Q: The target is a bacterial transposase IS200-like domain-containing protein: MHDWQSLSHVRWDCKYDVVIVPKYRRRLLYGKFRSDVGRILRDLCRQKGVEVLEGTLRPDHVHMCLQIAPKFSLAFVIGFLKGKSEVRIHRELMSAHRVKGTHFWSRGYCVITVGLDELTVRKYIRHQEEEEKRQLDLELE

The starting minibinder is: QKEPLAILQFEKDGNIYLAIFRGKKIKEVYILENFKFKKLEGEDFEKIEKLAKKNFKFMLSLIQ

Co-folded model of the target and the binder:
Amino acid sequence: MHDWQSLSHVRWDCKYDVVIVPKYRRRLLYGKFRSDVGRILRDLCRQKGVEVLEGTLRPDHVHMCLQIAPKFSLAFVIGFLKGKSEVRIHRELMSAHRVKGTHFWSRGYCVITVGLDELTVRKYIRHQEEEEKRQLDLELE
Amino acid sequence: QKEPLAILQFEKDGNIYLAIFRGKKIKEVYILENFKFKKLEGEDFEKIEKLAKKNFKFMLSLIQ
């Protein structure tokens, strides 16, 4: 008899309010472009087992309420969503050639949750250091 | 219930900062240097504290 109850003690209700903003707070999220950006973000969330509980795309920002699987760190998920969506937005939705040094998302963001504690914050900071190094490596190509 | 924890990343003069909030109260601020986040204390913290709070208030307004 297998006991699956030990897995039920993992916090599956970890919910995060995440805000990301286009660079320079440009008002770009309209019409079909907004719908396509939303689709890209949902697809990326699905790839990492992140459930989008609520999502709002306004012309100058995106707000998502996310439920993240315990095996993924928050910093990784945020970096993955911003990084991969930027690539797909440029490739799929914008006809212009990629401009060197140009990013779609601002580097600023905010994450709010009741589920974090001091130990989790320390882990977040270490993971964010790794993400910043990975972003630099991508830019030096 | 405990007040929510927030993590805010923002940029000032080419530097990347992480600020930690509990509710509306700022707890810690870090600056990214050589791929390491260094905690700001004393005068360095005080110099950035007002800006961190302003950016946080702005981000909160976007959730509503």

All structures and binding outcomes here are computed predictions, not laboratory measurements.

Binder Gln9, in the first strand, hydrogen-bonds to target Arg107, Tyr109 and Gln128, while helical Phe58 touches target Arg25. With Q9W and F58Q, would the predicted complex be more or less stable?

A: Less stable. Trp9 lies against target Arg107, Gly108 and Tyr109 but keeps only its backbone hydrogen bond, and Gln58 has no lasting contact. Either loss could be responsible.

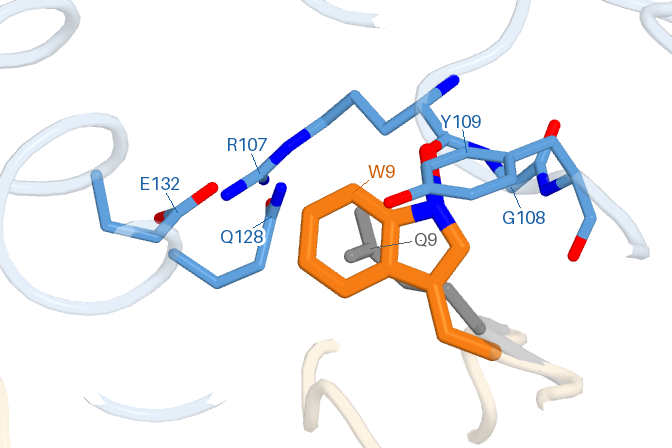
Q9W near target Arg107, Tyr109 and Gln128, with the old side chain gray, the new one orange and target residues blue. Only one of the repeated predictions is pictured each time, with dashes for its possible hydrogen bonds; the description keeps to bonds found in a majority of the models.

Q: Binder Glu28 forms a salt bridge with target Arg122; Leu62 touches target Val19 and His61. Does an E28A, L62A candidate bind more tightly in the model?

A: No, about as tightly. The salt bridge and a backbone bond to His61 disappear, but Ala62 retains both neighbors. Neither bond seems essential.

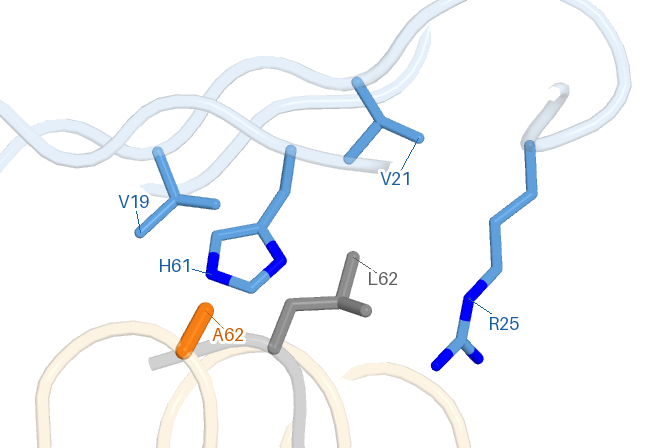
L62A beside target Val19 and His61.

Q: Binder Leu8 rests on target Cys110, and Ile63 on target Val19, His63 and Ile112. True or false: L8R with I63S changes predicted binding very little.

A: False; it deteriorates sharply, leaving no reliable binding arrangement. Polar replacements probably suit this largely hydrophobic sheet poorly.

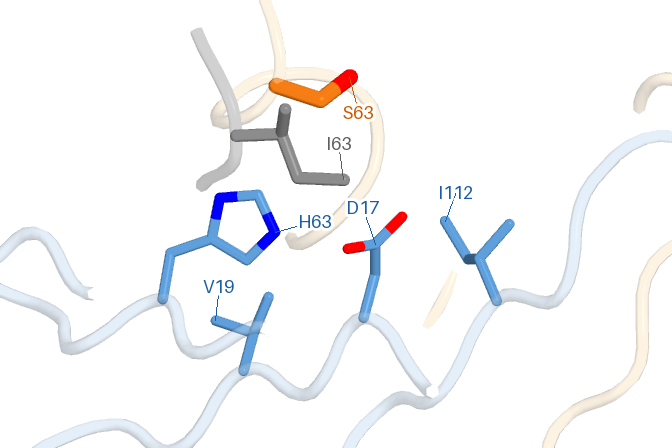
I63S with target Val19, His63 and Ile112.

Q: Binder Phe10 grazes target Gly108, and Phe56 meets target Cys110. Would F10W and F56Y raise or lower predicted stability?

A: Neither, appreciably. Both aromatic replacements keep the same contacts, so their extra bulk apparently adds little.

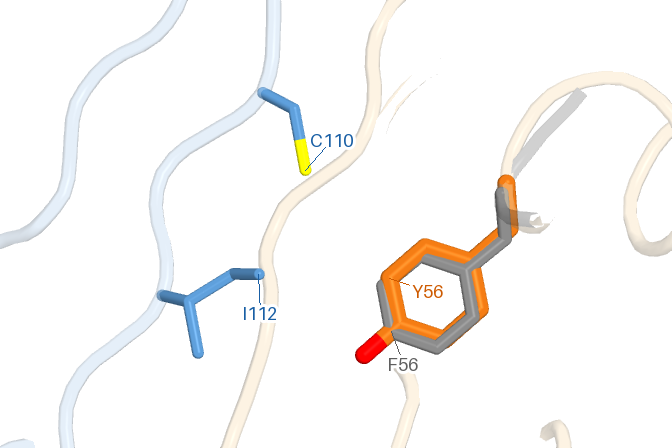
F56Y near target Cys110 and Ile112.

Q: Binder Ile16 touches target Arg107, while Phe37 covers Ile125, Gln128 and Glu129 on a target helix. Is binding predicted to tighten with I16P and F37M?

A: No, it stays similar. The contacts persist, and flexible, nonpolar methionine seems an adequate substitute for the ring.

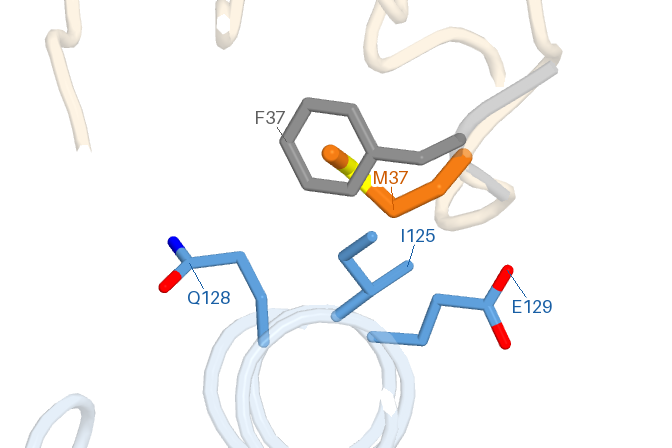
F37M against target Ile125, Gln128 and Glu129.

Q: Binder Ile20 touches target Val121, and Glu28 pairs with target Arg122. True or false: I20V with E28L barely alters predicted binding.

A: True. The smaller Val20 still reaches Val121. Leu28 forfeits the salt bridge, which again appears dispensable.

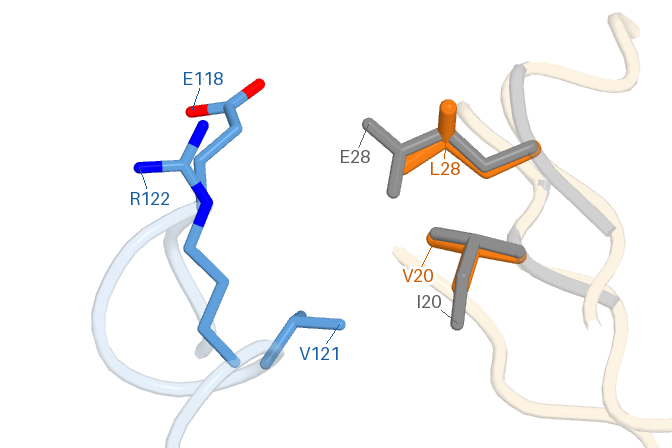
I20V and E28L near target Val121 and Arg122.

Q: Binder Leu5 touches target Leu116 and pairs backbones with Thr113; Leu62 meets target Val19 and His61. Would L5K and L62A make the modelled complex more or less stable?

A: About equally stable. Lys5 keeps both contacts and adds a hydrogen bond to Leu116's backbone, its long carbon chain plausibly replacing leucine's. Ala62 still touches both neighbors.

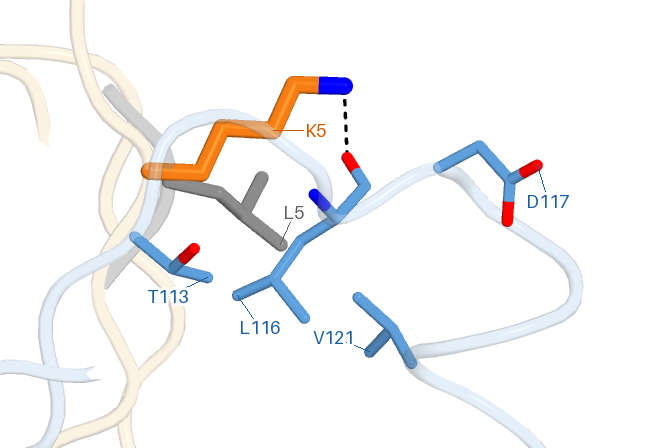
L5K beside target Thr113 and Leu116.

Q: Binder Leu8 contacts target Cys110, and Leu62 contacts target Val19 and His61. Does an L8F, L62K candidate bind more tightly in the prediction?

A: No, less tightly. Phe8 stays on Cys110, but Lys62 keeps only the packing on His61. Losing Val19, which even alanine reaches, may matter, though phenylalanine's bulk could too.

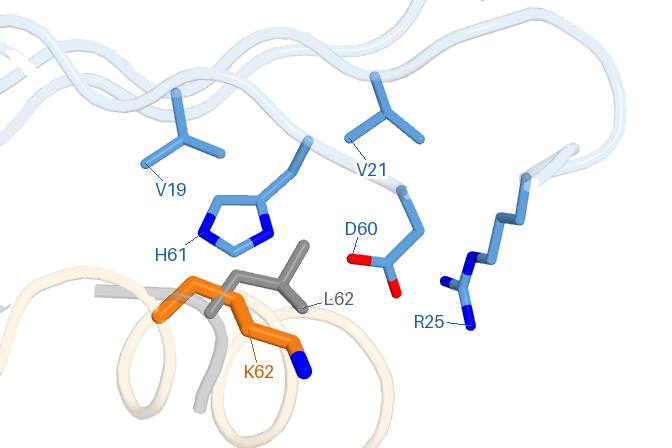
L62K near target Val19 and His61.

Q: Binder Ile7 pairs backbones with target Val111 and nestles against Leu116 and Tyr124; Ile16 touches target Arg107. True or false: I7D with I16E has little predicted effect.

A: False; binding deteriorates greatly, and the model cannot place the binder confidently. Burying aspartate among hydrophobic residues is a likely cause, although Glu16 may contribute.

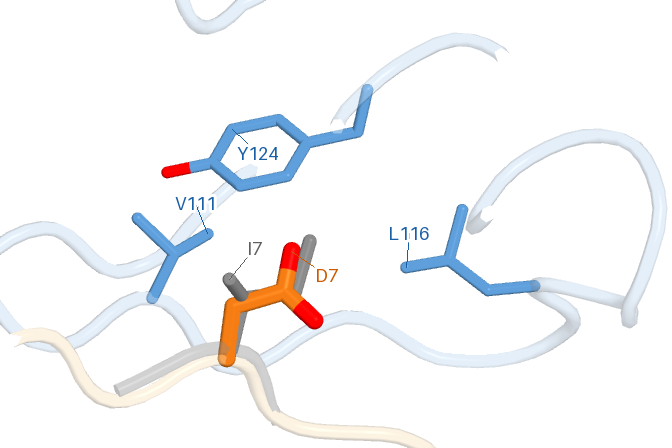
I7D among target Val111, Leu116 and Tyr124.

Q: Binder Ile20 rests on target Val121, and Leu60 on target Ile112. How would I20V and L60I affect predicted stability?

A: Hardly at all. Both conservative mutations preserve their contacts. Binder Leu18 gains target Ile125 and Lys27 bridges to target Glu118, without evident benefit. The starting design remains the parent sequence.

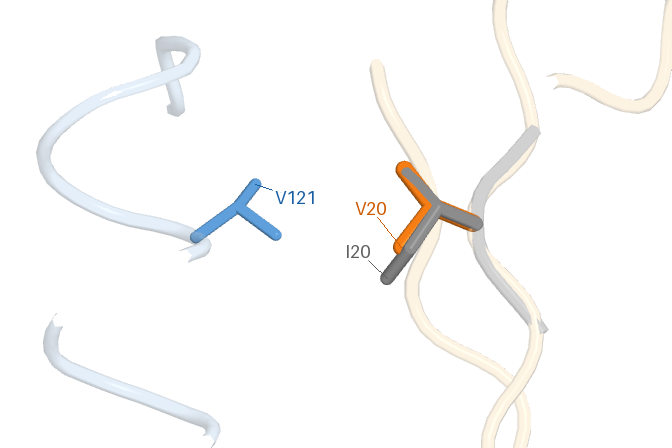
I20V beside target Val121.

Q: Binder Ala6 touches target Ile112, and Gln9 hydrogen-bonds to target Arg107, Tyr109 and Gln128. Is an A6S, Q9H candidate predicted to bind more tightly?

A: Yes, much more tightly, and it becomes the parent sequence. The binder's first strand slides along the target's: Leu5 now pairs backbones with target Gly115 and Leu116, His9 pairs with Val111, and Ser6 touches Val114. His9 also contacts target Leu74, Tyr109, Val111 and Gln128 and hydrogen-bonds to Tyr124. A compact ring that both packs and hydrogen-bonds may favor this alignment, but the two mutations' effects cannot be separated.

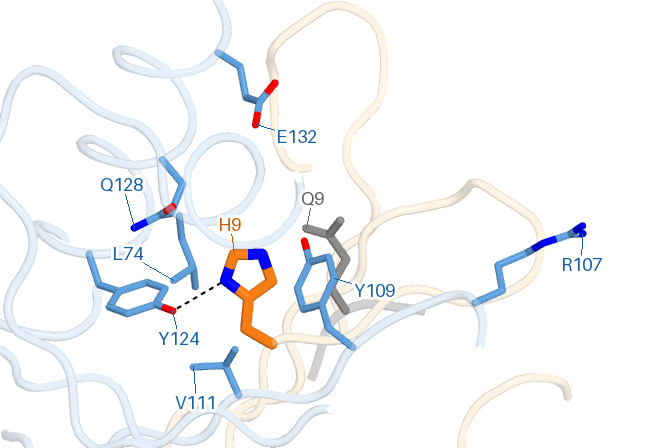
Q9H with target Leu74, Tyr109, Val111, Tyr124 and Gln128.

Q: Binder Glu11 now touches target Gly108 and pairs backbones with Tyr109; helical Asn55 touches target Cys110. True or false: E11D with N55L leaves predicted binding nearly unchanged.

A: False; it improves, giving a new parent sequence. Both positions keep their partners, and binder Lys27 gains a salt bridge to target Glu118. Leucine may suit nonpolar Cys110 better, but the contacts do not settle the cause.

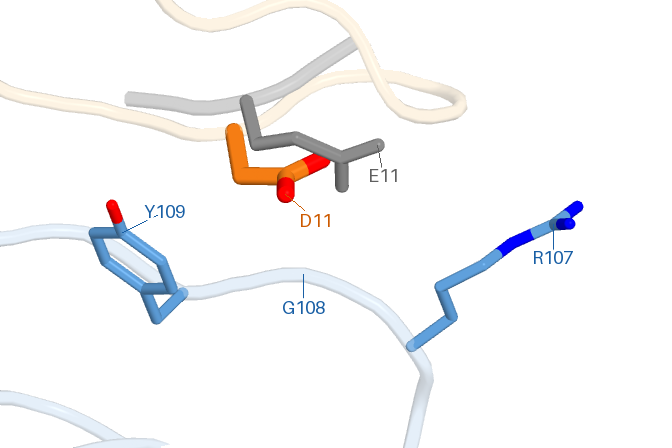
E11D beside target Gly108 and Tyr109.

Q: Binder Pro4 lies on target Gly115, and Leu60 on target Ile112. With P4E and L60V, would the computed complex be more or less stable?

A: Less stable. Glu4 only brushes Gly115 and Leu116, and the shorter Val60 scarcely reaches Ile112. Looser packing probably outweighs a new hydrogen bond from binder His9 to target Tyr109.

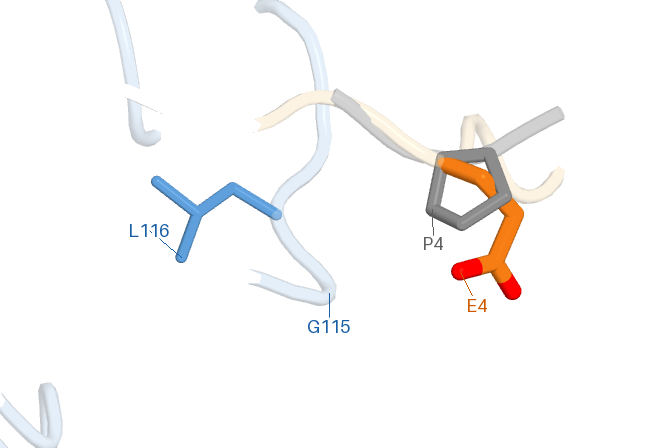
P4E near target Gly115 and Leu116.

Q: Besides its backbone bonds, binder Leu5 contacts target Leu116, Asp117, Glu118 and Val121; Leu62 touches target Val19 and His61. Do L5Q and L62R tighten predicted binding?

A: No, they weaken it greatly, and no dependable arrangement emerges. Both remove hydrophobic packing. Lysine was tolerated at position 5 before the strand slid, but that position may now be more demanding.

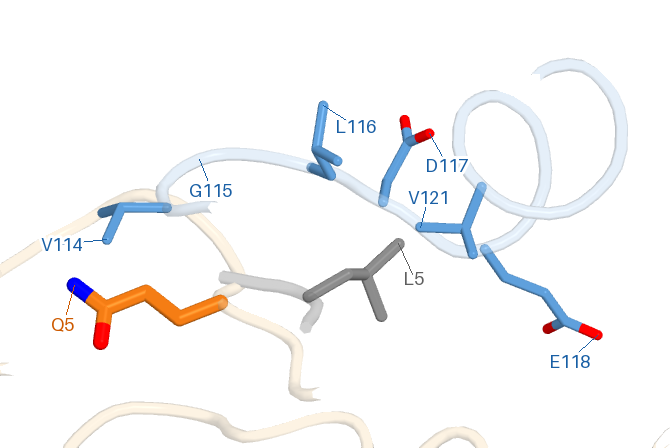
L5Q near target Leu116, Asp117, Glu118 and Val121.

Q: Binder Ile16 grazes target Tyr109, while Leu18 contacts target Tyr124 and Ile125. True or false: I16F with L18F makes little difference to predicted binding.

A: False; it deteriorates substantially. Phe16 packs against target Ala75 and Tyr109, but Phe18 loses Tyr124, which binder His9 now packs against. Binder Phe10 also loses target Cys110, and Phe35 loses target Glu132. The larger rings may disturb the surrounding fit.

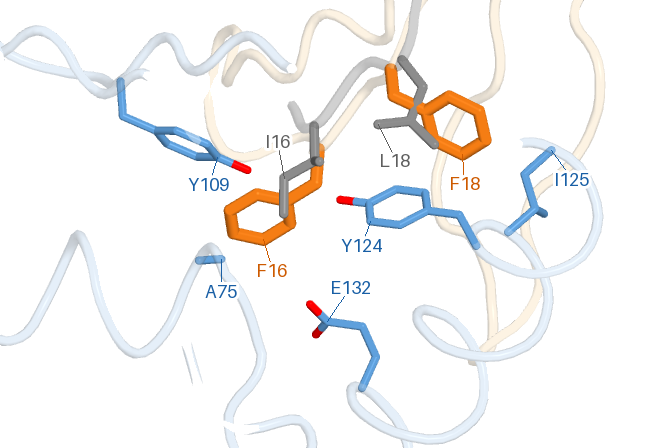
I16F and L18F with target Ala75, Tyr109, Tyr124 and Ile125.

Q: Binder Leu5 sits against target Leu116 through Glu118 and Val121; Phe37 covers target Ile125, Gln128 and Glu129. Would L5R and F37N make the predicted complex more or less stable?

A: Far less stable, with no trustworthy placement. Both swap a hydrophobic side chain for a polar one, so either could undermine the packing.

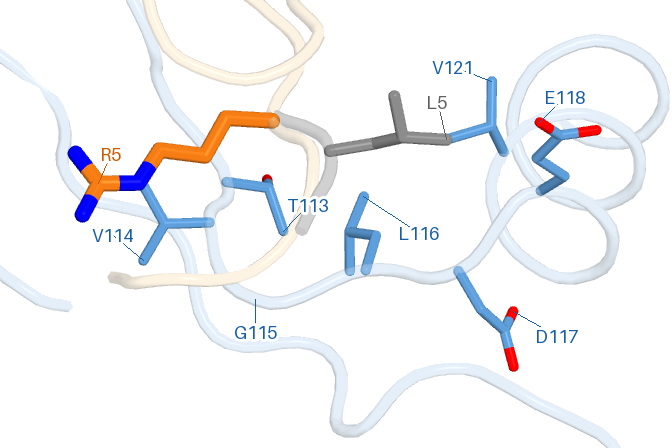
L5R, overlaid on the parent sequence's pose, near target Leu116, Glu118 and Val121.

Q: Which candidate is best overall?

A: The one carrying A6S, Q9H, E11D and N55L, with a confidently modelled interface and far better predicted binding than the start: QKEPLSILHFDKDGNIYLAIFRGKKIKEVYILENFKFKKLEGEDFEKIEKLAKKLFKFMLSLIQ

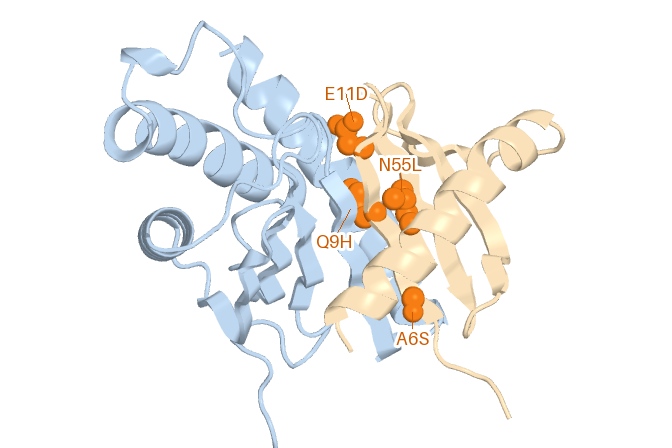
The final complex, with the target pale blue, the binder pale orange and side chains that differ from the start as orange spheres.

Q: What does this target want from a binder?

A: The predictions favor a strand whose backbone, at binder positions 5, 7, 9 and 11, pairs with the target's stretch from Tyr109 to Leu116. Leu5 and Ile7 supply aliphatic packing against target Leu116 and Val121, while His9, introduced alongside Ser6, offers a small polar ring that bonds to target Tyr124.

Hydrophobic side chains are favored on both sides of that strand. Binder Leu18, Ile20, Phe35 and Phe37 cover the target helix from Val121 to Leu136. Binder Leu8, Leu55, Phe56, Met59, Leu60, Leu62 and Ile63 cover the sheet around target Val19, Cys110 and Ile112. Before the strand slid, Val20, Met37 and Ala62 were tolerated, as was losing the Glu28 salt bridge.

The predictions argue against polar or charged replacements at binder positions 7, 8, 37, 62 and 63, and at 5 in the final alignment. They also disfavor paired phenylalanines at 16 and 18, and looser packing at 4 and 60. Because every mutation came with a partner, these preferences for individual positions remain inferences.